# Changing an antibody Fv against a DUF6922 protein

The target is a DUF6922 domain-containing protein from the Microgenomates group.

Target sequence: MANKLPRRFAKYFWDVDPKKIDLVVNDDYVIKRMLDLSETSGIKWLLKRYGVAKIKQVLRHSRGIKRKTAWFWMNVLNLPKEEIKCLRTPYQSTPFGV

Starting Fv, numbered sequentially along each chain: VH: QVQLQQWGAGLLKPSETLSLTCAVYGGSLRGNLWSWIRQPPGKGLEWIGEIDPGVGTRYNPSLKSRVTISVDTSKNQFSLKLSSVTAADTAVYYCARFPSGDGDGRDTNWGQGTLVTVSS VL: DVVMTQSPLSLPVTPGEPASISCRSSQSLLIIPGLSLLDWYLQKPGQSPQLLIYLEEDRASGVPDRFSGSGSGTDFTLKISRVEAEDVGVYYCMQSLNLRYTFGQGTKVEIK

Folding the sequences together gives this model.
């Protein structure tokens, strides 16, 4: 079904029931998780399902994407660092990283 | 599916400002990239710039000093202004959902085109 | 700027026969193994451009399977297995990796 997560990617979504993921409603969540954890076939599916424009938008604006993942995809997709919200922050607020 | 309808003045004098508007039907401006692309008569396609509503704009560096792309969310429209036009700006101008990488019938996501002629 | 170079620039065809268009980019368009940000557009006479192929080889919705794309990161090919009269127009390759986005010069396909 066009709005259901393919079963082969369910392994990346261990914290939810993957059958309840809606690809339209949960687009940001699916994109971030797949960019962080998936491999070539998953990335190809993601680009086909959502398009490069949507992927770039998620990288630019979305919160909660890991900095290492954002750096990797910023370089792969030739995005300016100043457009990437999570890479513009100078520090992380954590007990050990303050 | 998403359809784009565009309009604006087609005949300008040098130094005037080109102004075009594109209305989007069957979809929302937010969550998409919206571009202007031009094509001089008998020539190829040139990307002018894009707007990501609520995020920002990106422009072709060769045009950036003269280009403004903006949105009117209440009317579900986006627009192009190109200042200080010359004869070199004579072209058919298209609005589009662009670049597009999804498979959802996006071949209908270009406006019909507007010929803008800059007289001497 | 990424320069996109097409050949041939003019391609007269006979309906029912295959056609092939080449596109070369001045830089690699690969983002991961087997995936390039290279699209193909068709502009039919008097019409706006329409997307045919994206991500090097994937057909846009509604595009017949006689159209296929292939490539190697810098060299790309669009093939039409059997040309139909409705396929006439100008074909453009386009790269969406780098701003400014750029198109090839176009290949005019016409019935001879």
């Amino acid at each position: 079904m066009a709005n259901k997560l393919p079963r082969r990617f369910a392994k990346y979504f261990w914290d939810v029931d993957p059958k309840k993921i809606d690809l339209v409603v949960n687009d940001d969540y699916v994109i971030k998780r797949m960019l962080d954890l998936s491999e070539t076939s998953g990335i190809k599916w993601l680009l086909k399902r959502y398009g490069v424009a949507k992927i770039k938008q998620v990288l630019r604006h979305s919160r909660g994407i890991k900095r290492k993942t954002a750096w990797f995809w910023m370089n792969v997709l030739n995005l300016p660092k100043e457009e990437i919200k999570c890479l513009r922050t100078p520090y992380q607020s954590t007990p050990f990283g303050v | 599916q998403v359809q784009l309808q565009q309009w604006g003045a087609g005949l300008l004098k040098p130094s005037e400002t080109l102004s075009l508007t594109c209305a989007v039907y069957g979809g929302s401006l937010r969550g998409n990239l919206w571009s202007w692309i031009r094509q001089p008569p008998g020539k190829g396609l040139e990307w002018i710039g894009e707007i990501d509503p609520g995020v920002g704009t990106r422009y072709n560096p060769s045009l950036k000093s003269r280009v403004t792309i903006s949105v009117d969310t209440s009317k579900n429209q986006f627009s192009l202004k190109l200042s200080s036009v010359t004869a070199a700006d004579t072209a058919v101008y298209y609005c589009a959902r662009f670049p597009s990488g999804d498979g959802d019938g996006r071949d209908t996501n270009w406006g019909q085109g507007t010929l803008v002629t800059v007289s001497s | 700027d990424v320069v996109m170079t097409q050949s041939p620039l003019s391609l007269p065809v006979t309906p029912g026969e295959p056609a092939s268009i080449s596109c070369r980019s001045s830089q690699s368009l690969l983002i991961i193994p087997g995936l390039s940000l290279l699209d193909w557009y068709l502009q039919k006479p008097g019409q706006s451009p329409q997307l045919l192929i994206y991500l090097e080889e994937d057909r846009a919705s509604g595009v017949p399977d006689r159209f296929s794309g292939s490539g190697s990161g810098t060299d790309f090919t669009l093939k039409i297995s059997r040309v139909e009269a409705e396929d006439v127009g100008v074909y453009y390759c386009m790269q969406s990796l780098n701003l400014r986005y750029t198109f090839g010069q176009g290949t005019k396909v016409e019935i001879k």

Nothing here has been measured: the structures and all effects on binding are a model's predictions.

## Light-chain L97Y

Light-chain L97Y, in CDR-L3, comes out behind the starting design in the prediction. Leucine rests against target Leu77, whereas tyrosine lies against target Asn78 and makes a backbone hydrogen bond to target Lys56. Light-chain Asn98 loses its hydrogen bond to target Asn78, which may add to the cost. The starting design remains the template, the best design so far and the basis of the next mutant.

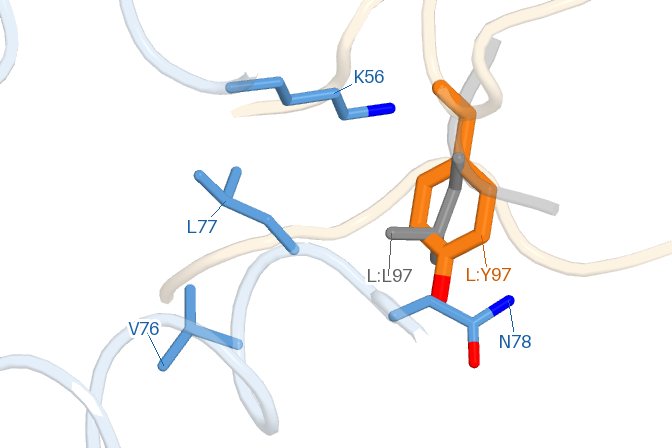
Light-chain L97Y (old side chain gray, new orange) with target Lys56, Leu77 and Asn78 (blue). Here and below, any dashes link polar atoms that lie close in one sampled model; the text goes by what most predictions agree on, which may be fewer bonds.

## Light-chain L97Q, N98H and Y101D

Together, light-chain L97Q, N98H and Y101D are predicted to weaken binding greatly. The original CDR-L3 residues contact target Leu77 and Asn78 and graze Lys56. The mutant cannot be placed reliably on the target, so its contacts offer no explanation.

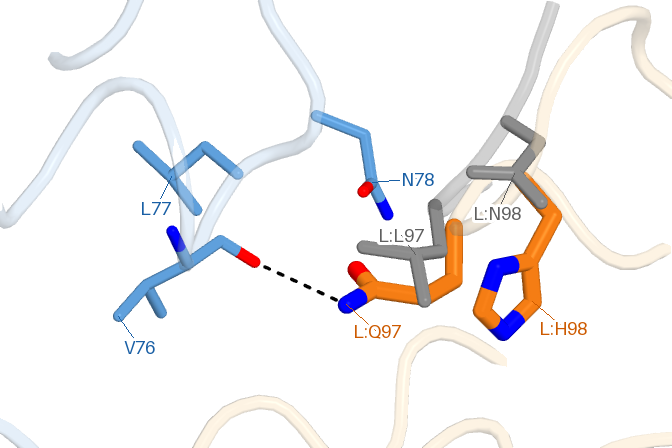
Light-chain L97Q and N98H with target Val76, Leu77 and Asn78.

## Light-chain I31V, L37I and L97D

The mutant carrying light-chain I31V, L37I and L97D falls far behind in the prediction. In the template, these CDR-L1 and CDR-L3 residues cover hydrophobic target Val76, Leu77 and Val52. Trimming that cover and adding a charge may be costly, but the modelled complex is too uncertain to tell.

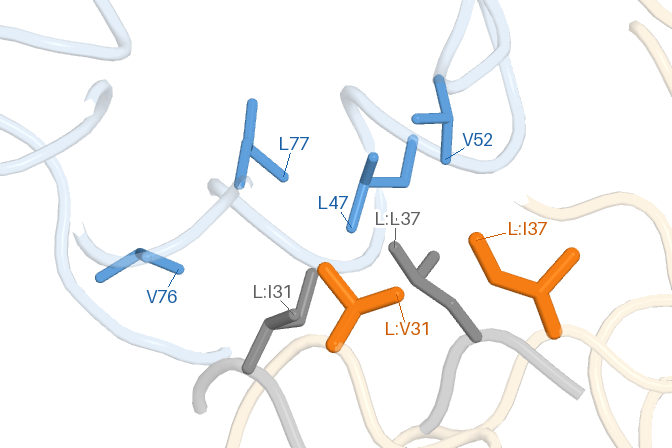
Light-chain I31V and L37I with target Leu47, Val52, Val76 and Leu77.

## Light-chain L97D

Alone, light-chain L97D is predicted to weaken binding, though less severely. Aspartate makes a backbone hydrogen bond to target Lys56 but leaves Leu77, while light-chain Ile32 and Asn98 lose contacts with target Trp73 and Asn78. Since tyrosine also gives up target Leu77, leucine's hydrophobic fit probably matters here.

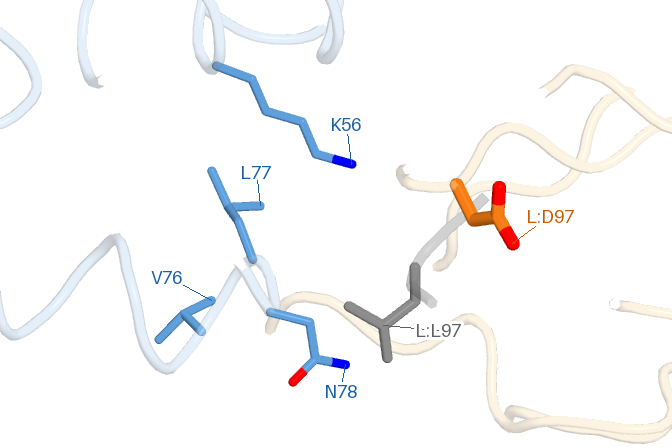
Light-chain L97D with target Lys56, Leu77 and Asn78.

## Light-chain L35I and D58E

Light-chain L35I and D58E, in CDR-L1 and CDR-L2, come out ahead in the prediction. Isoleucine keeps leucine's contacts with target Lys44 and Leu47, and the longer glutamate keeps the salt bridge to target Lys48. Elsewhere, heavy-chain Glu50 gains a salt bridge to target Arg60. The local contacts do not explain the gain, and neither change can be credited alone. This mutant becomes the template.

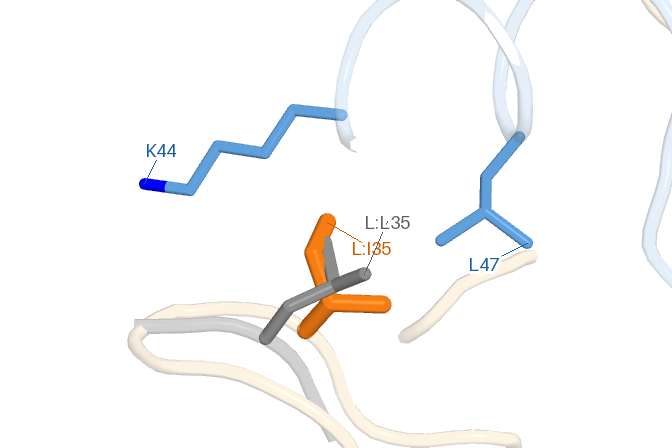
Light-chain L35I with target Lys44 and Leu47.

## Light-chain I32V

Predicted binding is essentially unchanged by light-chain I32V in CDR-L1. The shorter valine no longer reaches target Ile43 but still meets Trp73, which apparently suffices. The template keeps isoleucine.

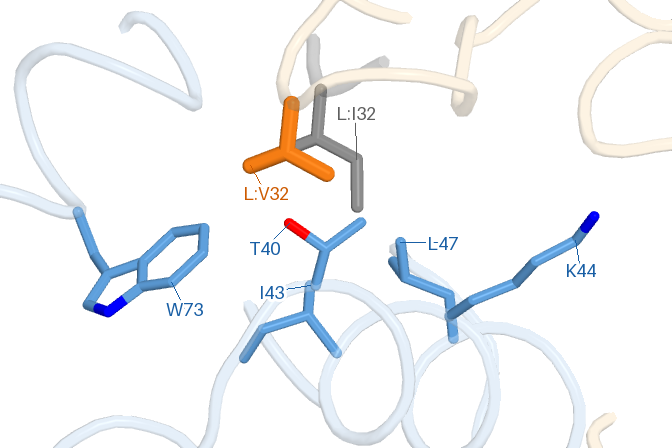
Light-chain I32V with target Thr40, Ile43 and Trp73.

## Heavy-chain G54Y

Heavy-chain G54Y, in CDR-H2, is predicted to strengthen binding. Glycine has no lasting contact, whereas the tyrosine ring lies against target Gln57 and His61, plausibly covering unused surface. Target Arg60 also gains a salt bridge with heavy-chain Asp52 and contact with heavy-chain Val55. The change joins the template.

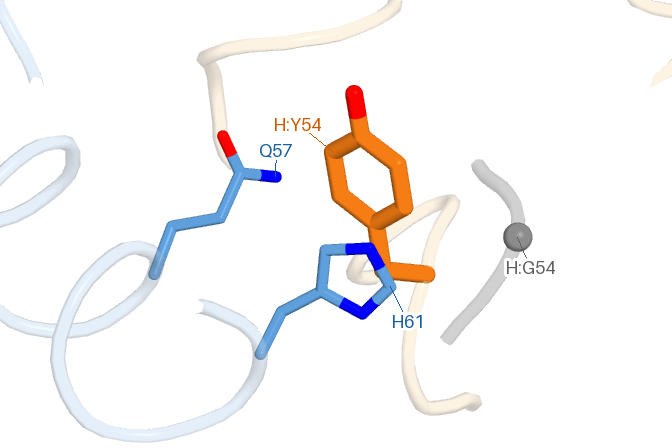
Heavy-chain G54Y with target Gln57 and His61.

## Heavy-chain R58V and R106L, light-chain L97R

Combining heavy-chain R58V and R106L with light-chain L97R puts the mutant behind in the prediction. Heavy-chain Val58 removes a positive charge near target Arg60 but forfeits a salt bridge to Glu83, and heavy-chain Leu106 newly meets target Tyr50 and Gly51. Light-chain Arg97 trades packing against target Leu77 and Asn78 for a hydrogen bond to the Val76 backbone. Light-chain Glu57 and Glu58 lose their salt bridges to target Lys44. Any of these losses could contribute.

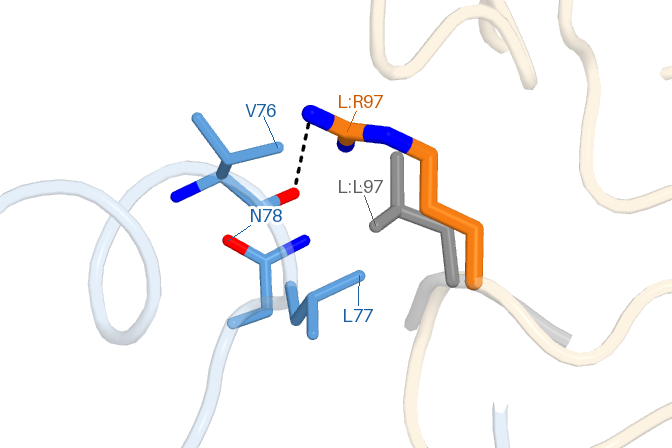
Light-chain L97R with target Val76, Leu77 and Asn78.

## Light-chain I31F

Light-chain I31F is predicted to weaken binding sharply. Isoleucine sits against target Leu47, Val76 and Leu77, and phenylalanine adds Ile43 and Trp73. Other contacts disappear, however, including the salt bridge from light-chain Glu57 to target Lys44. The ring may be too bulky to fit without disturbing the wider interface.

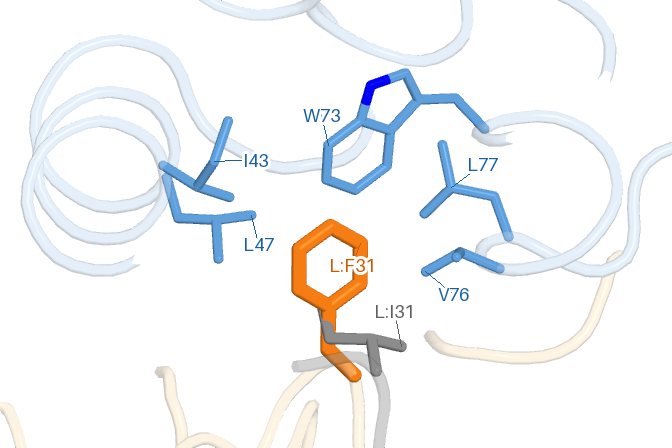
Light-chain I31F with target Ile43, Leu47, Trp73, Val76 and Leu77.

## Heavy-chain V55G

Heavy-chain V55G, in CDR-H2, comes out about level in the prediction. Target Arg60 loses the valine and its salt bridge to heavy-chain Asp52, and heavy-chain Tyr54 leaves target Gln57. New packing between heavy-chain Arg58 and target Arg60 may compensate. The template keeps valine.

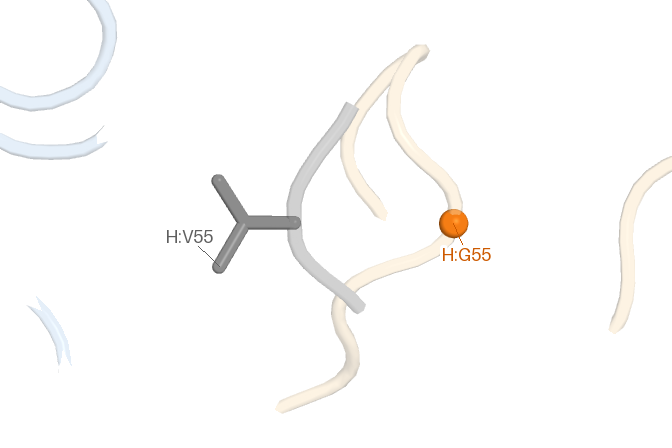
Heavy-chain V55G, with the old binder superimposed on the new pose and no target residue near enough to draw.

## Heavy-chain R58I, G101S and D104P

With heavy-chain R58I, G101S and D104P, the mutant moves ahead in the prediction. Isoleucine gives up the salt bridge to target Glu83 but packs against Arg60 without arginine's repelling charge. In CDR-H3, serine and proline only brush target Gly51 and Arg49. Light-chain Gln27 and Asn98 gain hydrogen bonds to target Asn78 and Lys56, while heavy-chain Glu50 and Asp52 lose their salt bridges to target Arg60.

Relief of repulsion may help, but the mutant containing R58V removes the same charge and falls behind, and no change is isolated here. All three enter the template.

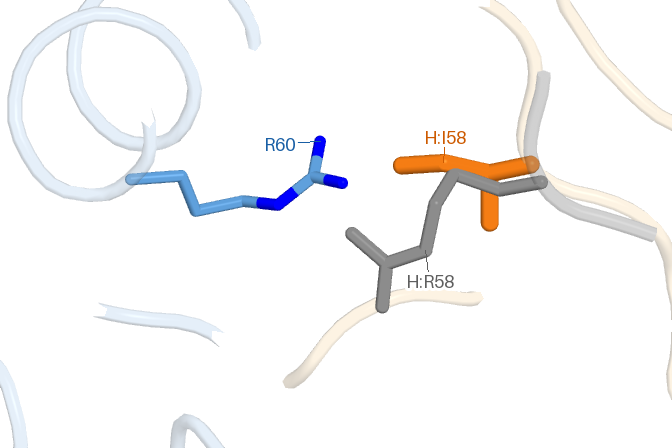
Heavy-chain R58I with target Arg60, the old binder superimposed on the new pose.

## Heavy-chain R106Y

Much weaker binding is predicted for heavy-chain R106Y in CDR-H3. Arginine has no stable partner on the target, while tyrosine reaches target Gly51. The heavy chain gains other contacts, but light-chain Gln27 and Ile32 lose target Asn78 and Trp73. This exchange does not readily explain so large a drop.

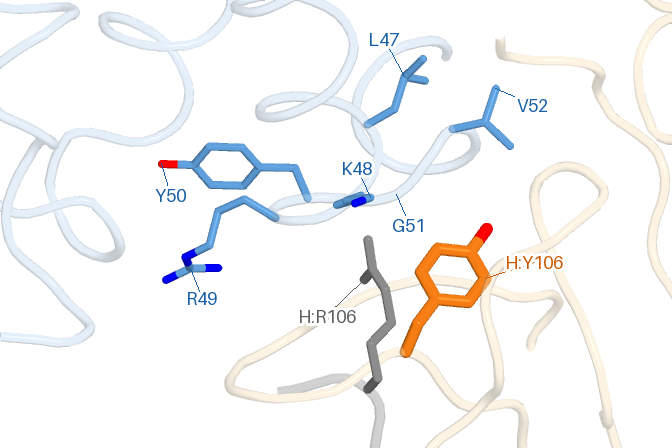
Heavy-chain R106Y with target Leu47 through Val52.

## Heavy-chain P99G

Heavy-chain P99G makes little difference to predicted binding. Proline's contact with target Ala53 is lost, and glycine only skims Tyr50. Neighboring CDR-H3 residues gain backbone hydrogen bonds to target Arg49 and Tyr50, so a more flexible loop may offset the loss. The template keeps proline.

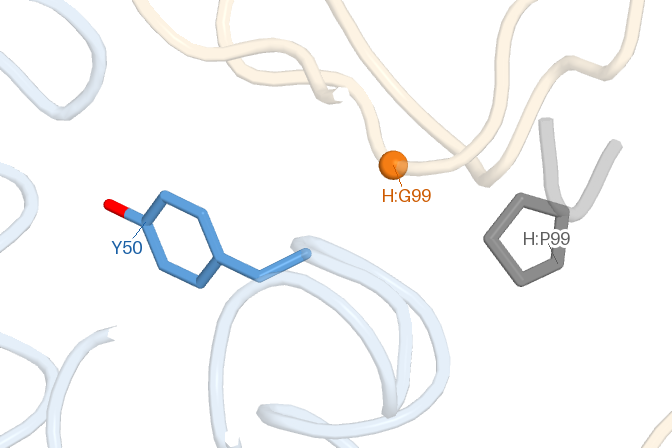
Heavy-chain P99G with target Tyr50, the old binder superimposed on the new pose.

## Heavy-chain L33F, light-chain N98T and L99N

Heavy-chain L33F with light-chain N98T and L99N lands far behind in the prediction. In CDR-H1, phenylalanine extends contact from target Ala53 to Lys54 and Gln57. In CDR-L3, threonine loses the backbone hydrogen bonds to target Lys56 and Leu77, and Asn99 replaces packing against target Arg60, Leu79, Pro80 and Glu83 with hydrogen bonds to Arg60 and Glu83. The Fv also shifts. Polar bonds may poorly replace a buried leucine, though the changes cannot be judged separately.

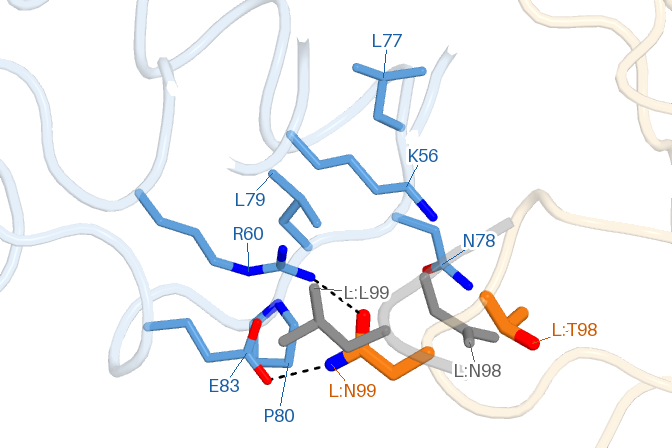
Light-chain L99N and N98T with target Lys56, Arg60, Leu77 through Pro80, and Glu83.

## Heavy-chain G56T

Heavy-chain G56T, in CDR-H2, is predicted to weaken binding. Threonine reaches target His61, where glycine has no consistent contact. Polar contacts rearrange elsewhere: some form, but light-chain Asn98 loses its backbone bonds to target Lys56 and Leu77, and light-chain Gln27 releases target Asn78. The loop may need glycine's conformational freedom.

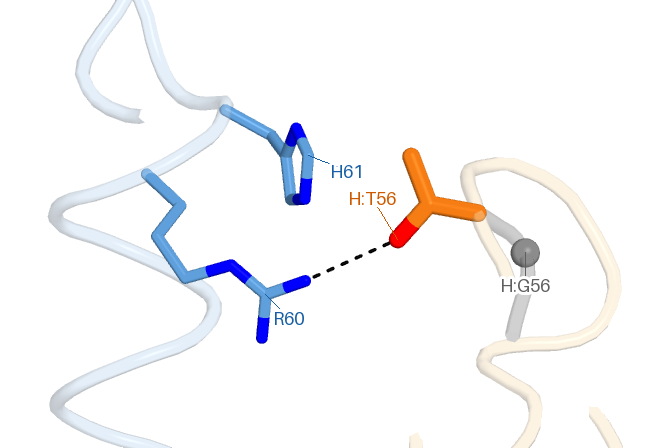
Heavy-chain G56T with target Arg60 and His61.

## Light-chain N98W

The prediction places light-chain N98W behind the template. Tryptophan still lies against target Asn78, but the backbone bonds to target Lys56 and Leu77 vanish. The Fv moves, and heavy-chain Ile58 leaves target Arg60. The large ring probably keeps CDR-L3 from seating as before.

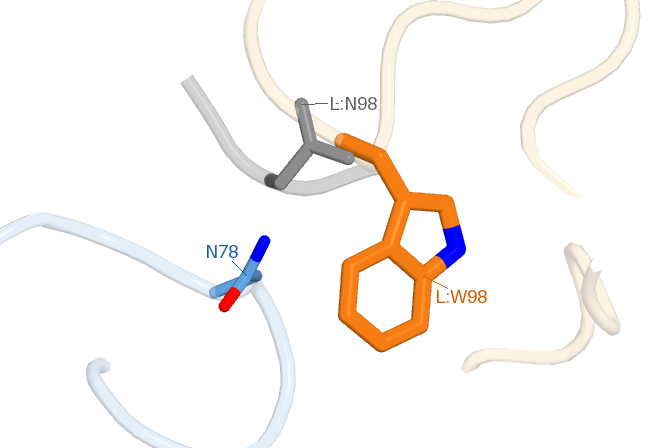
Light-chain N98W with target Asn78, the old binder superimposed on the new pose.

## The resulting design

The best design carries light-chain L35I and D58E with heavy-chain G54Y, R58I, G101S and D104P. It comes out far ahead of the start in the prediction, with a confidently modelled interface.

Final sequence: VH: QVQLQQWGAGLLKPSETLSLTCAVYGGSLRGNLWSWIRQPPGKGLEWIGEIDPYVGTIYNPSLKSRVTISVDTSKNQFSLKLSSVTAADTAVYYCARFPSSDGPGRDTNWGQGTLVTVSS VL: DVVMTQSPLSLPVTPGEPASISCRSSQSLLIIPGISLLDWYLQKPGQSPQLLIYLEEERASGVPDRFSGSGSGTDFTLKISRVEAEDVGVYYCMQSLNLRYTFGQGTKVEIK

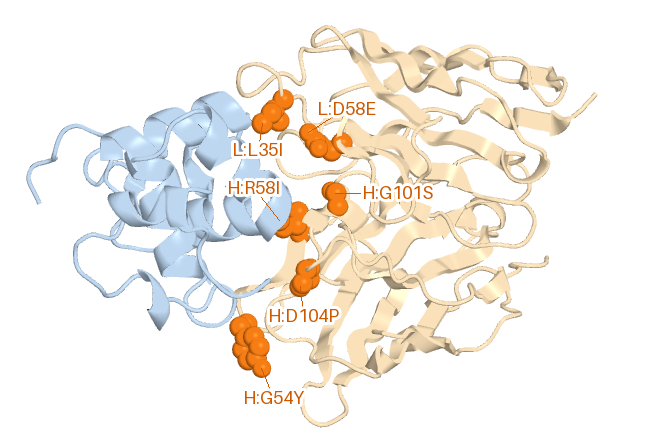
The final complex, with the target pale blue, the binder pale orange and side chains that differ from the start as orange spheres.

## What the target wants from a binder

The predictions favor medium-sized aliphatic side chains on the target's hydrophobic helical surface. Light-chain Ile31, Ile32, Ile35, Leu37 and Leu97 cover target Ile43, Leu47, Val52, Trp73, Val76 and Leu77, while light-chain Leu99 covers the target loop at Leu79 and Pro80. Around this core, they favor an acidic light-chain Glu58 facing target Lys44 and Lys48, and a compact light-chain Asn98 making backbone bonds to target Lys56 and Leu77.

On the heavy chain, the favored design has an uncharged Ile58 against target Arg60, and retains Gly56. Tyrosine is preferred to glycine at heavy-chain position 54, although its contacts do not persist in the final model.

The predictions argue against aromatic rings at light-chain positions 31, 97 and 98, aspartate at light-chain 97, threonine at heavy-chain 56 and tyrosine at heavy-chain 106. Several of these add a local contact while others are lost, so a change is best judged across the whole interface.